The binder covers a largely helical surface of the copper-sensing transcriptional repressor CsoR from Bacillota, where exposed hydrophobic side chains lie among charged ones. It is a 90-residue minibinder that meets this surface with its first and third helices. All structures here are computed, and every verdict on binding is a prediction from a modelled interface rather than a measurement.

Target sequence: MHEERQNIINRLNRIEGQIKGIRKMIEEENSCAEVMMQIAAVKAAVNRVGTVMFETHFRDCLEKAIAEGEDLDFVDDVMKMLSKYIS

Starting binder sequence: GRRERRELFRAIRSQLFRLMFEVDRAYAAGRGFDATLAELNRAIREAARLARTSPFGYYYRIELRVLRKIKRFFRRKVREIRRRRAREAA

Structure prediction before any mutation:
């Protein structure tokens, strides 16, 4: 749990650096194509963070449901959250 | 044993997570609904079979219930998309 949170923070720190790099590329008048490639990489990295967060949350909830016999209402919440994250 | 239950849980979780994302991708793209529904129905049939035949039936009964919730969510969202498209086409 703590290790997974730290991994997400590390990913976000890397993304922050990538965004600063994009700003510098624009200031230095790098080509549109070069900047757009880096924007696409940042978009993919952010999406990956979201995916890791959803997977971790789903795993934890499913473990509780199996171990403790809790109801499965969390599935509805996860699906709703995933829908909002993508759309 | 304990190791077998862990491996089964991981497999079920991985399958459910994959299907949740496939549902979301189909919804976001606005296409592939029939193929996604067929995959969900296949997973439901297999989970129901294993719930009856497997010594780990409890795990498959949980998987089955989750799959049915995913399917209900997906069908509701597809209906919303089709209604919106019918309205916009008119």
């Amino acid at each position: 749990m703590h290790e997974e949170r730290q991994n997400i923070i590390n990913r976000l720190n890397r993304i922050e650096g990538q965004i600063k790099g994009i700003r510098k590329m624009i200031e230095e008048e790098n080509s549109c194509a070069e900047v757009m490639m880096q924007i696409a990489a940042v978009k993919a990295a952010v999406n990956r963070v979201g995916t890791v967060m959803f997977e971790t949350h789903f795993r934890d909830c499913l473990e509780k449901a199996i171990a403790e016999g809790e109801d499965l209402d969390f599935v509805d919440d996860v699906m709703k959250m995933l829908s909002k994250y993508i759309s | 044993g304990r190791r077998e239950r862990r491996e089964l849980f991981r497999a079920i979780r991985s399958q459910l997570f994959r299907l949740m994302f496939e549902v979301d991708r189909a919804y976001a793209a606005g296409r592939g609904f029939d193929a996604t529904l067929a995959e969900l129905n296949r997973a439901i049939r297999e989970a129901a079979r294993l719930a009856r035949t497997s010594p780990f039936g409890y795990y498959y009964r949980i998987e089955l219930r989750v799959l049915r919730k995913i399917k209900r969510f997906f069908r509701r969202k597809v209906r919303e998309i089709r209604r919106r498209r019918a309205r916009e086409a008119a």

At the outset, binder helix 1 lays F9, R13, L16, F17, M20, F21 and D24 across a patch that includes target F54, F58, R59, L62 and L82. Helix 3 covers target I66, L72, V75 and M79, and its K69 forms a salt bridge with target D76. Each variant is built on and compared with the working design, meaning the best design so far, initially the starting sequence. Edits always refer to binder positions.

F17L+Y58I is expected to be a weaker binder and is set aside. In the starting design, binder F17 lies against target T51, F54 and E55, while binder Y58 rests on target I66 and hydrogen-bonds to its backbone. Isoleucine cannot make that side-chain bond, but the variant has no reliable placement on the target, and neither edit can be singled out.

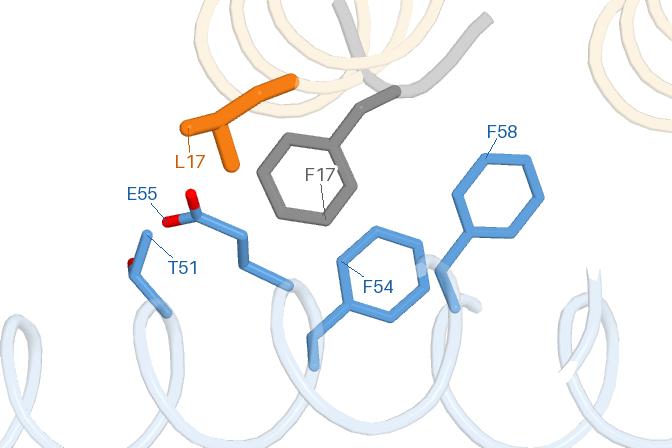
F17L is shown with the old side chain in gray, the new one in orange, and target T51, F54, E55 and F58 in blue. The close-ups each come from a single predicted structure, whose polar contacts are dashed; some don't hold up in repeat predictions, and the text doesn't count them.

With R10D, the modelled interface improves, and the variant becomes the working design. Neither residue at this helix 1 position holds a consistent target contact, although binder F17 gains target F58 and binder F21 gains target I86. Removing positive charge from an arginine-rich helix near target R59 may help, but the direct contacts do not explain the result.

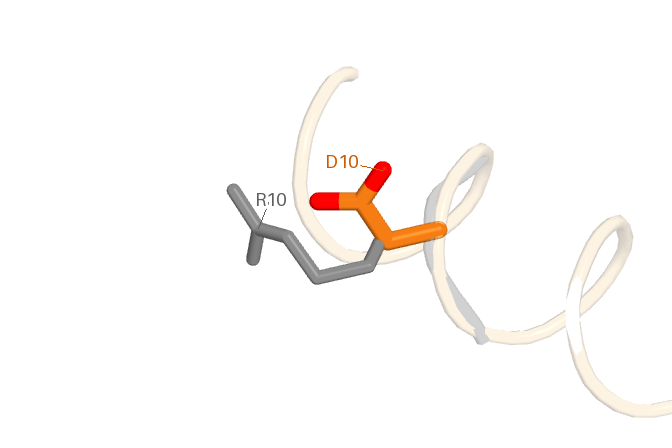
R10D is shown with no target residue near enough to be drawn.

V23I+I70F is expected to be a far weaker binder and is not kept. Binder V23 on helix 1 and I70 on helix 3 both touch target M79 in the working design. Enlarging both may crowd the space around that methionine, though the variant's binding geometry is too uncertain to confirm this.

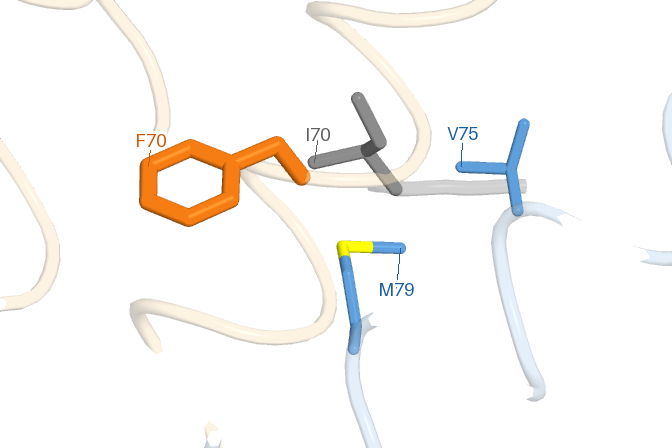
I70F is shown with target V75 and M79.

Y58R causes the modelled interface to deteriorate, so tyrosine stays. Arginine at this helix 3 position only grazes target I66 and lacks the hydrogen bond to its backbone. This single edit suggests that tyrosine suits the site by combining a ring that covers a hydrophobic side chain with a well-placed hydroxyl.

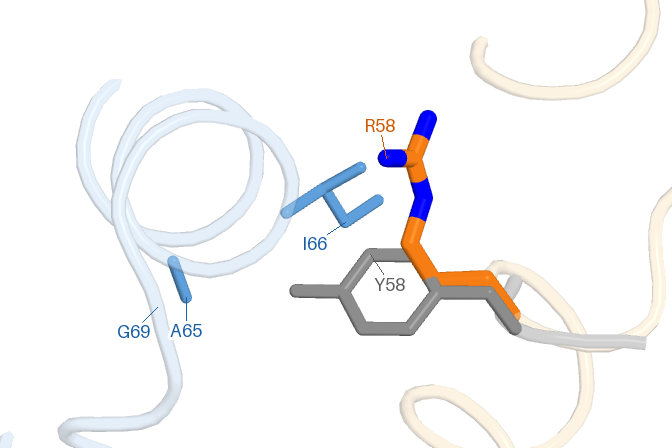
Y58R is shown with target A65, I66 and G69.

For M20W+Y59L, the modelled interface deteriorates sharply, and both edits are dropped. Binder M20 reaches from helix 1 among target F58, V78 and M79, while binder Y59 on helix 3 leans on target I66. The variant cannot be positioned with confidence. A rigid tryptophan may be too large for the space that methionine occupies, but its effect is not separated from that of Y59L.

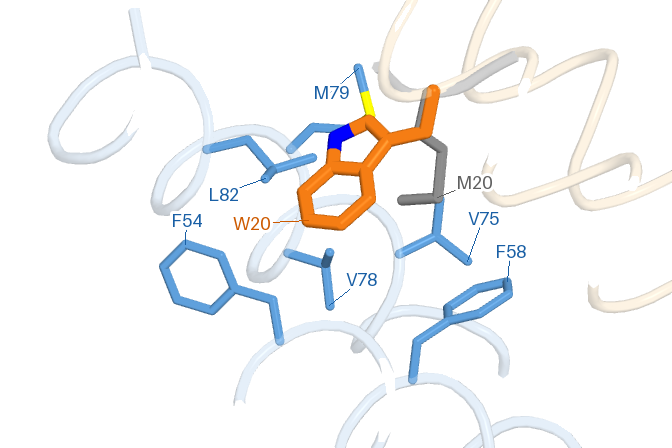
M20W is overlaid on the earlier design's pose, with target F54, F58, V75, V78, M79 and L82.

L16Y+Y59W is expected to be a much weaker binder, leaving the working design as it is. The edits enlarge binder L16, which meets target F58, and binder Y59, which meets target I66. No dependable bound arrangement emerges. One reading is that added aromatic bulk on one or both helices keeps the binder from seating closely.

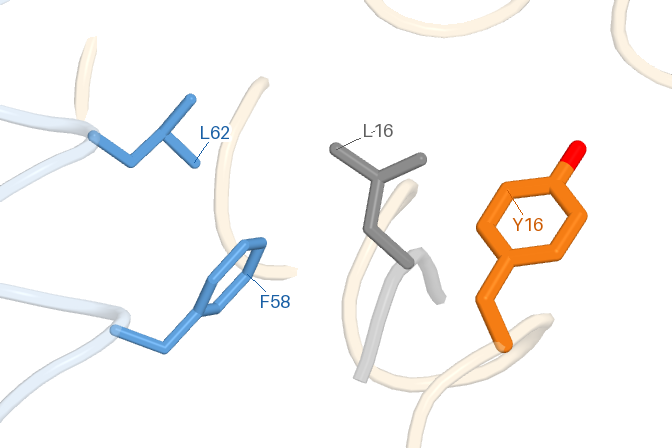
L16Y is overlaid on the earlier design's pose, with target F58 and L62.

With R13A+D24A, the modelled interface improves greatly, and both edits join R10D in the working design. Binder R13 had a salt bridge to target E55 and lay against target F58 and R59; alanine keeps only the R59 contact. Farther along helix 1, binder D24 touched target L82 and hydrogen-bonded to target S87 and the S83 backbone, whereas alanine sits against L82 and I86.

New polar contacts appear too: binder R6 pairs with target E63, and target R59 gains a salt bridge from binder D10 and a hydrogen bond from binder S14. Plausibly, one edit clears a bulky like charge from beside R59 and the other takes a carboxylate off a hydrophobic patch. Their separate shares are unknown.

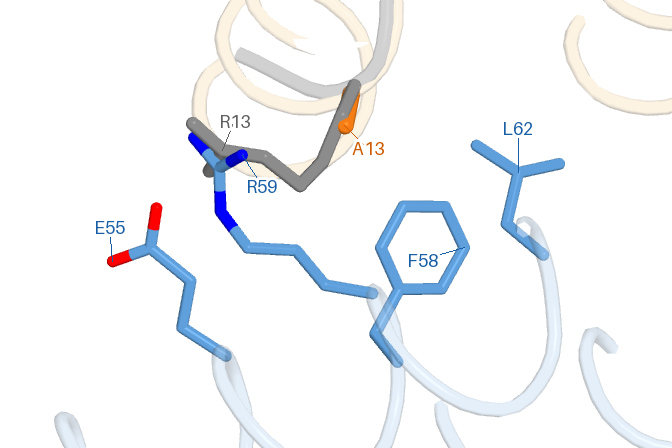
R13A is shown with target E55, F58, R59 and L62.

A28L+I62A is expected to be a weaker binder and is not carried forward. Binder A28 touches only target S87, while leucine also reaches S83 and I86, and binder Y27 gains a hydrogen bond to S83. On helix 3, A62 still meets target I66, but binder F73 loses target S83. Thinner coverage of I66 may outweigh the added contacts, or the leucine may itself displace F73.

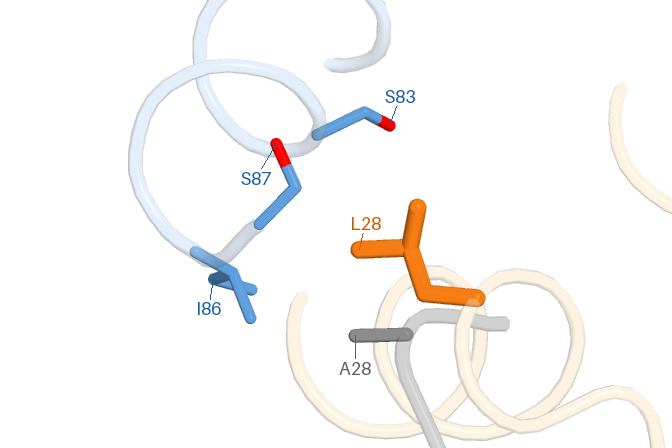
A28L is shown with target S83, I86 and S87.

M20A leaves predicted binding about the same, and the working design retains methionine. Alanine keeps target M79 but gives up F58 and V78, while binder I70 picks up contact with M79. Despite its central location, position 20 apparently does not need a long side chain, perhaps because neighbouring packing adjusts.

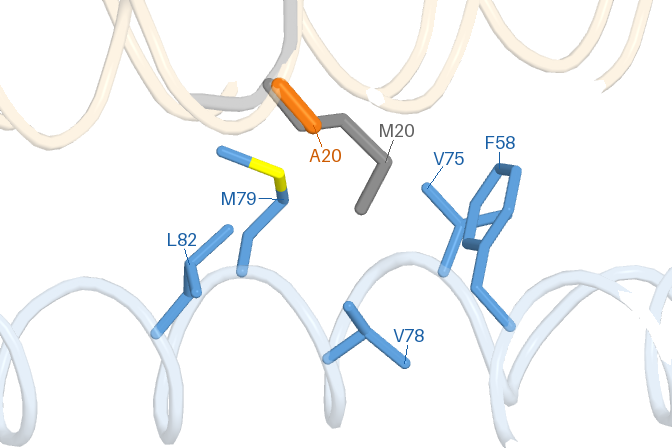
M20A is shown with target F58, V75, V78, M79 and L82.

Under F9V+L16E, the modelled interface deteriorates, and the pair is discarded. Binder F9 spans target R59, L62, E63 and I66, of which valine reaches only I66. Binder E16 still meets target F58, placing a charge against a nonpolar ring. Binder R6 loses its bridge to target E63 and binder Y58 its packing against I66, although binder F17 and F21 gain target L82 and T51, respectively. Lost aromatic coverage and the cost of burying glutamate are both plausible causes.

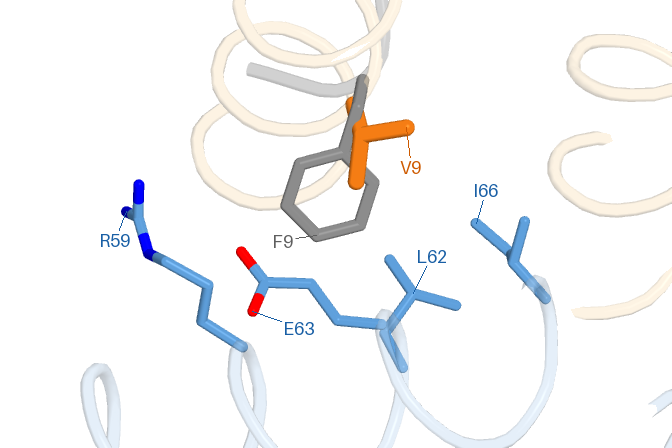
F9V is shown with target R59, L62, E63 and I66.

F17L+Y27L is expected to be a stronger binder and becomes the working design. Binder L17 retains target F54, E55 and F58, exchanging T51 for R59. Binder L27 brushes target S83, where tyrosine had no lasting contact. Meanwhile, binder M20 gains target F54, and binder F21 gains target T51 and F54, suggesting that a smaller residue at 17 lets its neighbours settle in. Neither edit is isolated, but the earlier setback with F17L may owe more to Y58I or to the different background.

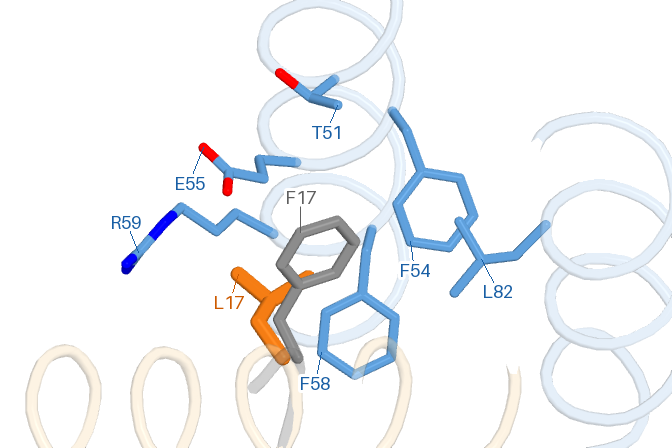
F17L is shown with target T51, F54, E55, F58, R59 and L82.

With Y59E, the modelled interface is about as good as before, and the edit is not adopted. Glutamate makes only glancing contact with target I66, which tyrosine lay against. Binder L16 gains target L62, and binder K69 loses its salt bridge to target D76. The ring at 59 thus seems more dispensable than its neighbour at 58.

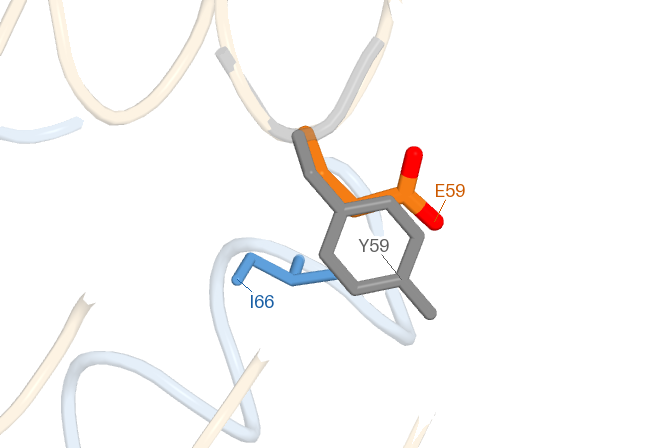
Y59E is shown with target I66.

F21L+I62V is expected to be a weaker binder, so the working design stands. Binder F21 bridges target T51, F54 and E55 on one side and L82 and I86 on the other; leucine keeps only L82. Binder V62 still touches target I66, but binder L17 and M20 lose target F54, and binder I70 loses target M79. The contacts point toward position 21, although the shorter residue at 62 may contribute.

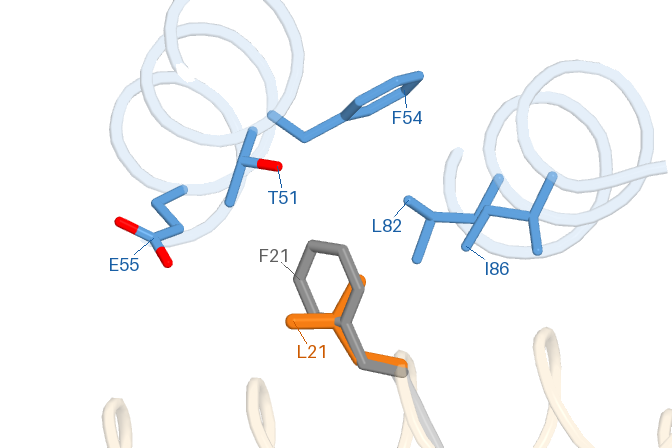
F21L is shown with target T51, F54, E55, L82 and I86.

D10S makes no appreciable difference to predicted binding, and aspartate remains. The salt bridge to target R59 gives way to a marginal contact from serine. That bridge apparently adds little net benefit, as is common for ion pairs that compete with water.

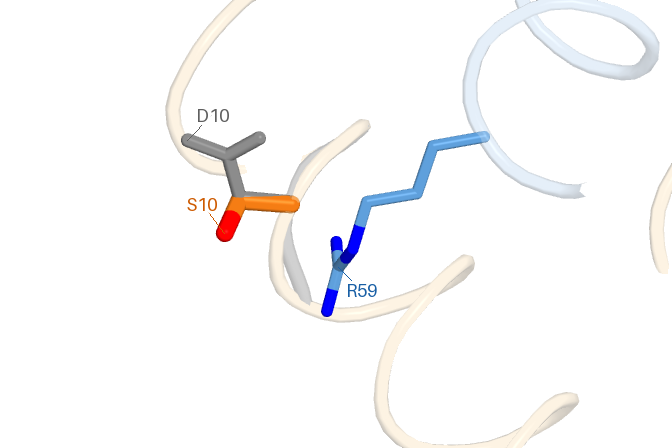
D10S is shown with target R59.

With F21L+K69R, the modelled interface deteriorates, and neither edit is retained. Binder L21 again holds only target L82. On helix 3, R69 preserves the lysine's contacts with target L72, V75 and D76 and adds a salt bridge to target D73. The extra charge pairing seems unable to make up for the missing aromatic ring, though K69R is not tested alone.

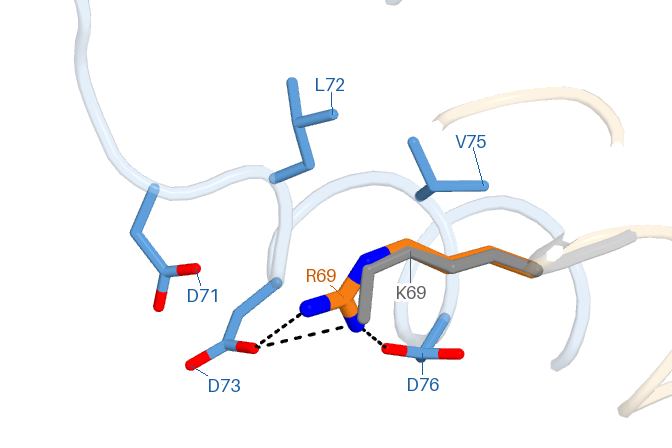
K69R is shown with target D71, L72, D73, V75 and D76.

M20A+F21L is expected to be a weaker binder and is set aside. Binder position 20 loses target F54, F58 and V78, keeping M79, and position 21 is once more reduced to target L82. M20A alone was neutral in an earlier working design, while F21L accompanies a decline with each of three different partners. Loss of the phenylalanine is therefore the likeliest shared cause.

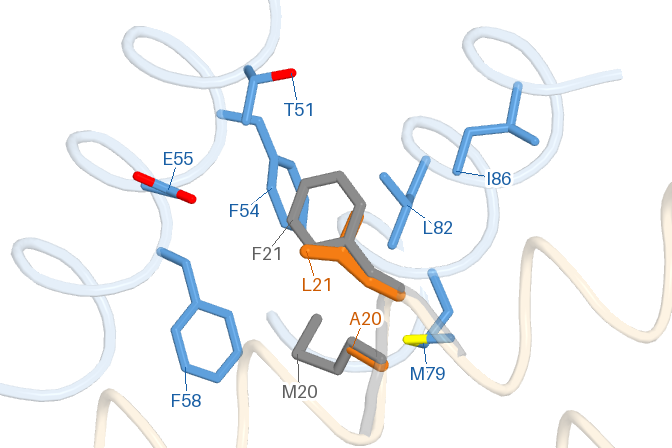
M20A+F21L is shown with target T51, F54, E55, F58, M79, L82 and I86.

R25V is expected to bind about as well as the working design, which keeps arginine. Either side chain at this helix 1 position only skims target I86. The position appears to lie at the rim, where exchanging a charge for a small hydrophobic group matters little.

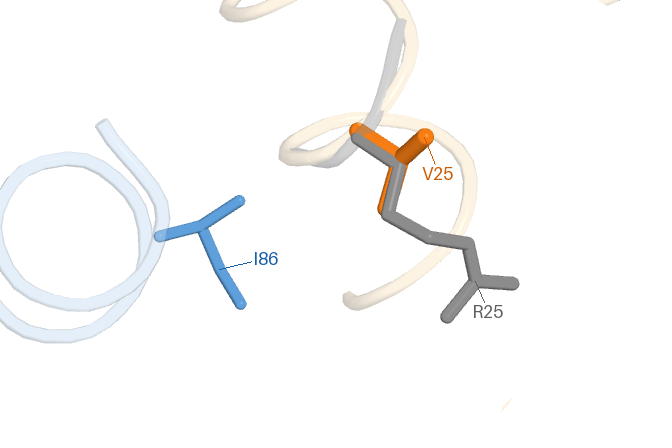
R25V is shown with target I86.

With D10L, predicted binding is essentially unchanged, and the edit is not taken up. Leucine has no stable target contact, so the salt bridge to target R59 disappears, along with the contacts that binder S14 and L17 make to that arginine. Since aspartate, serine and leucine fare alike, the earlier gain from R10D probably reflects the removal of arginine more than the arrival of an acid.

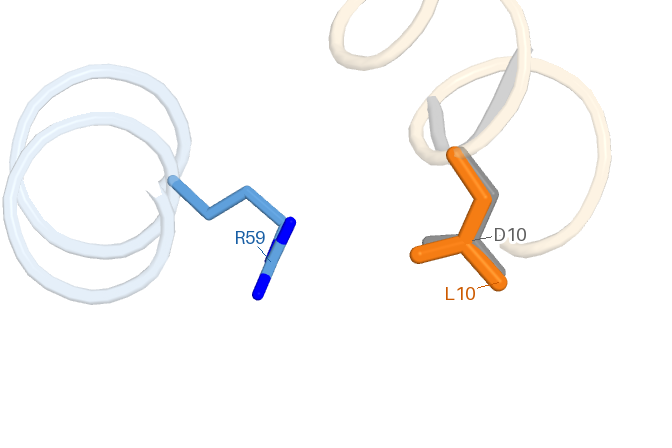
D10L is shown with target R59.

The best design overall is R10D+R13A+F17L+D24A+Y27L. It is expected to be a far stronger binder than the starting design, and its interface is modelled with confidence.

Final binder sequence: GRRERRELFDAIASQLLRLMFEVARALAAGRGFDATLAELNRAIREAARLARTSPFGYYYRIELRVLRKIKRFFRRKVREIRRRRAREAA

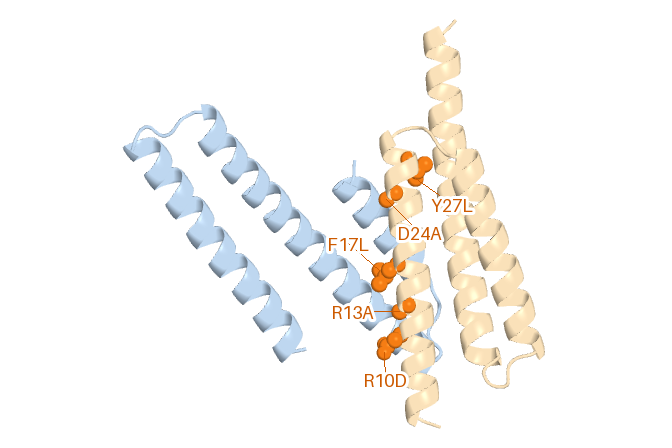
The whole final complex is shown with the target in pale blue, the binder in pale orange, and side chains that differ from the start as orange spheres.

On this target, the predictions favor a closely fitted hydrophobic face with a few aromatic anchors. The best supported are binder F21, spanning the target surface from F54 to L82 and I86, and binder Y58, covering target I66 and bonding to its backbone. Binder F9 across target L62 and I66 probably belongs with them. Medium aliphatic residues suit the space between, with binder L16 and L17 on target F58, binder I62 on target I66, and binder V23 and I70 on target M79, although this evidence comes from paired edits. Binder R65, V66, K69 and F73 complete the helix 3 face, with their individual importance unresolved.

The predictions also favor alanine at binder positions 13 and 24 together, beside target R59 and the L82 and I86 patch, and an acidic or neutral residue in place of arginine at 10. Binder position 20 tolerates alanine, 25 valine and 59 glutamate. The changes to avoid appear to be trimming or replacing the aromatic anchors, putting a charge at binder position 16, and adding large rings at 16, 20 or 70. Additional salt bridges are not in themselves a sign of stronger predicted binding.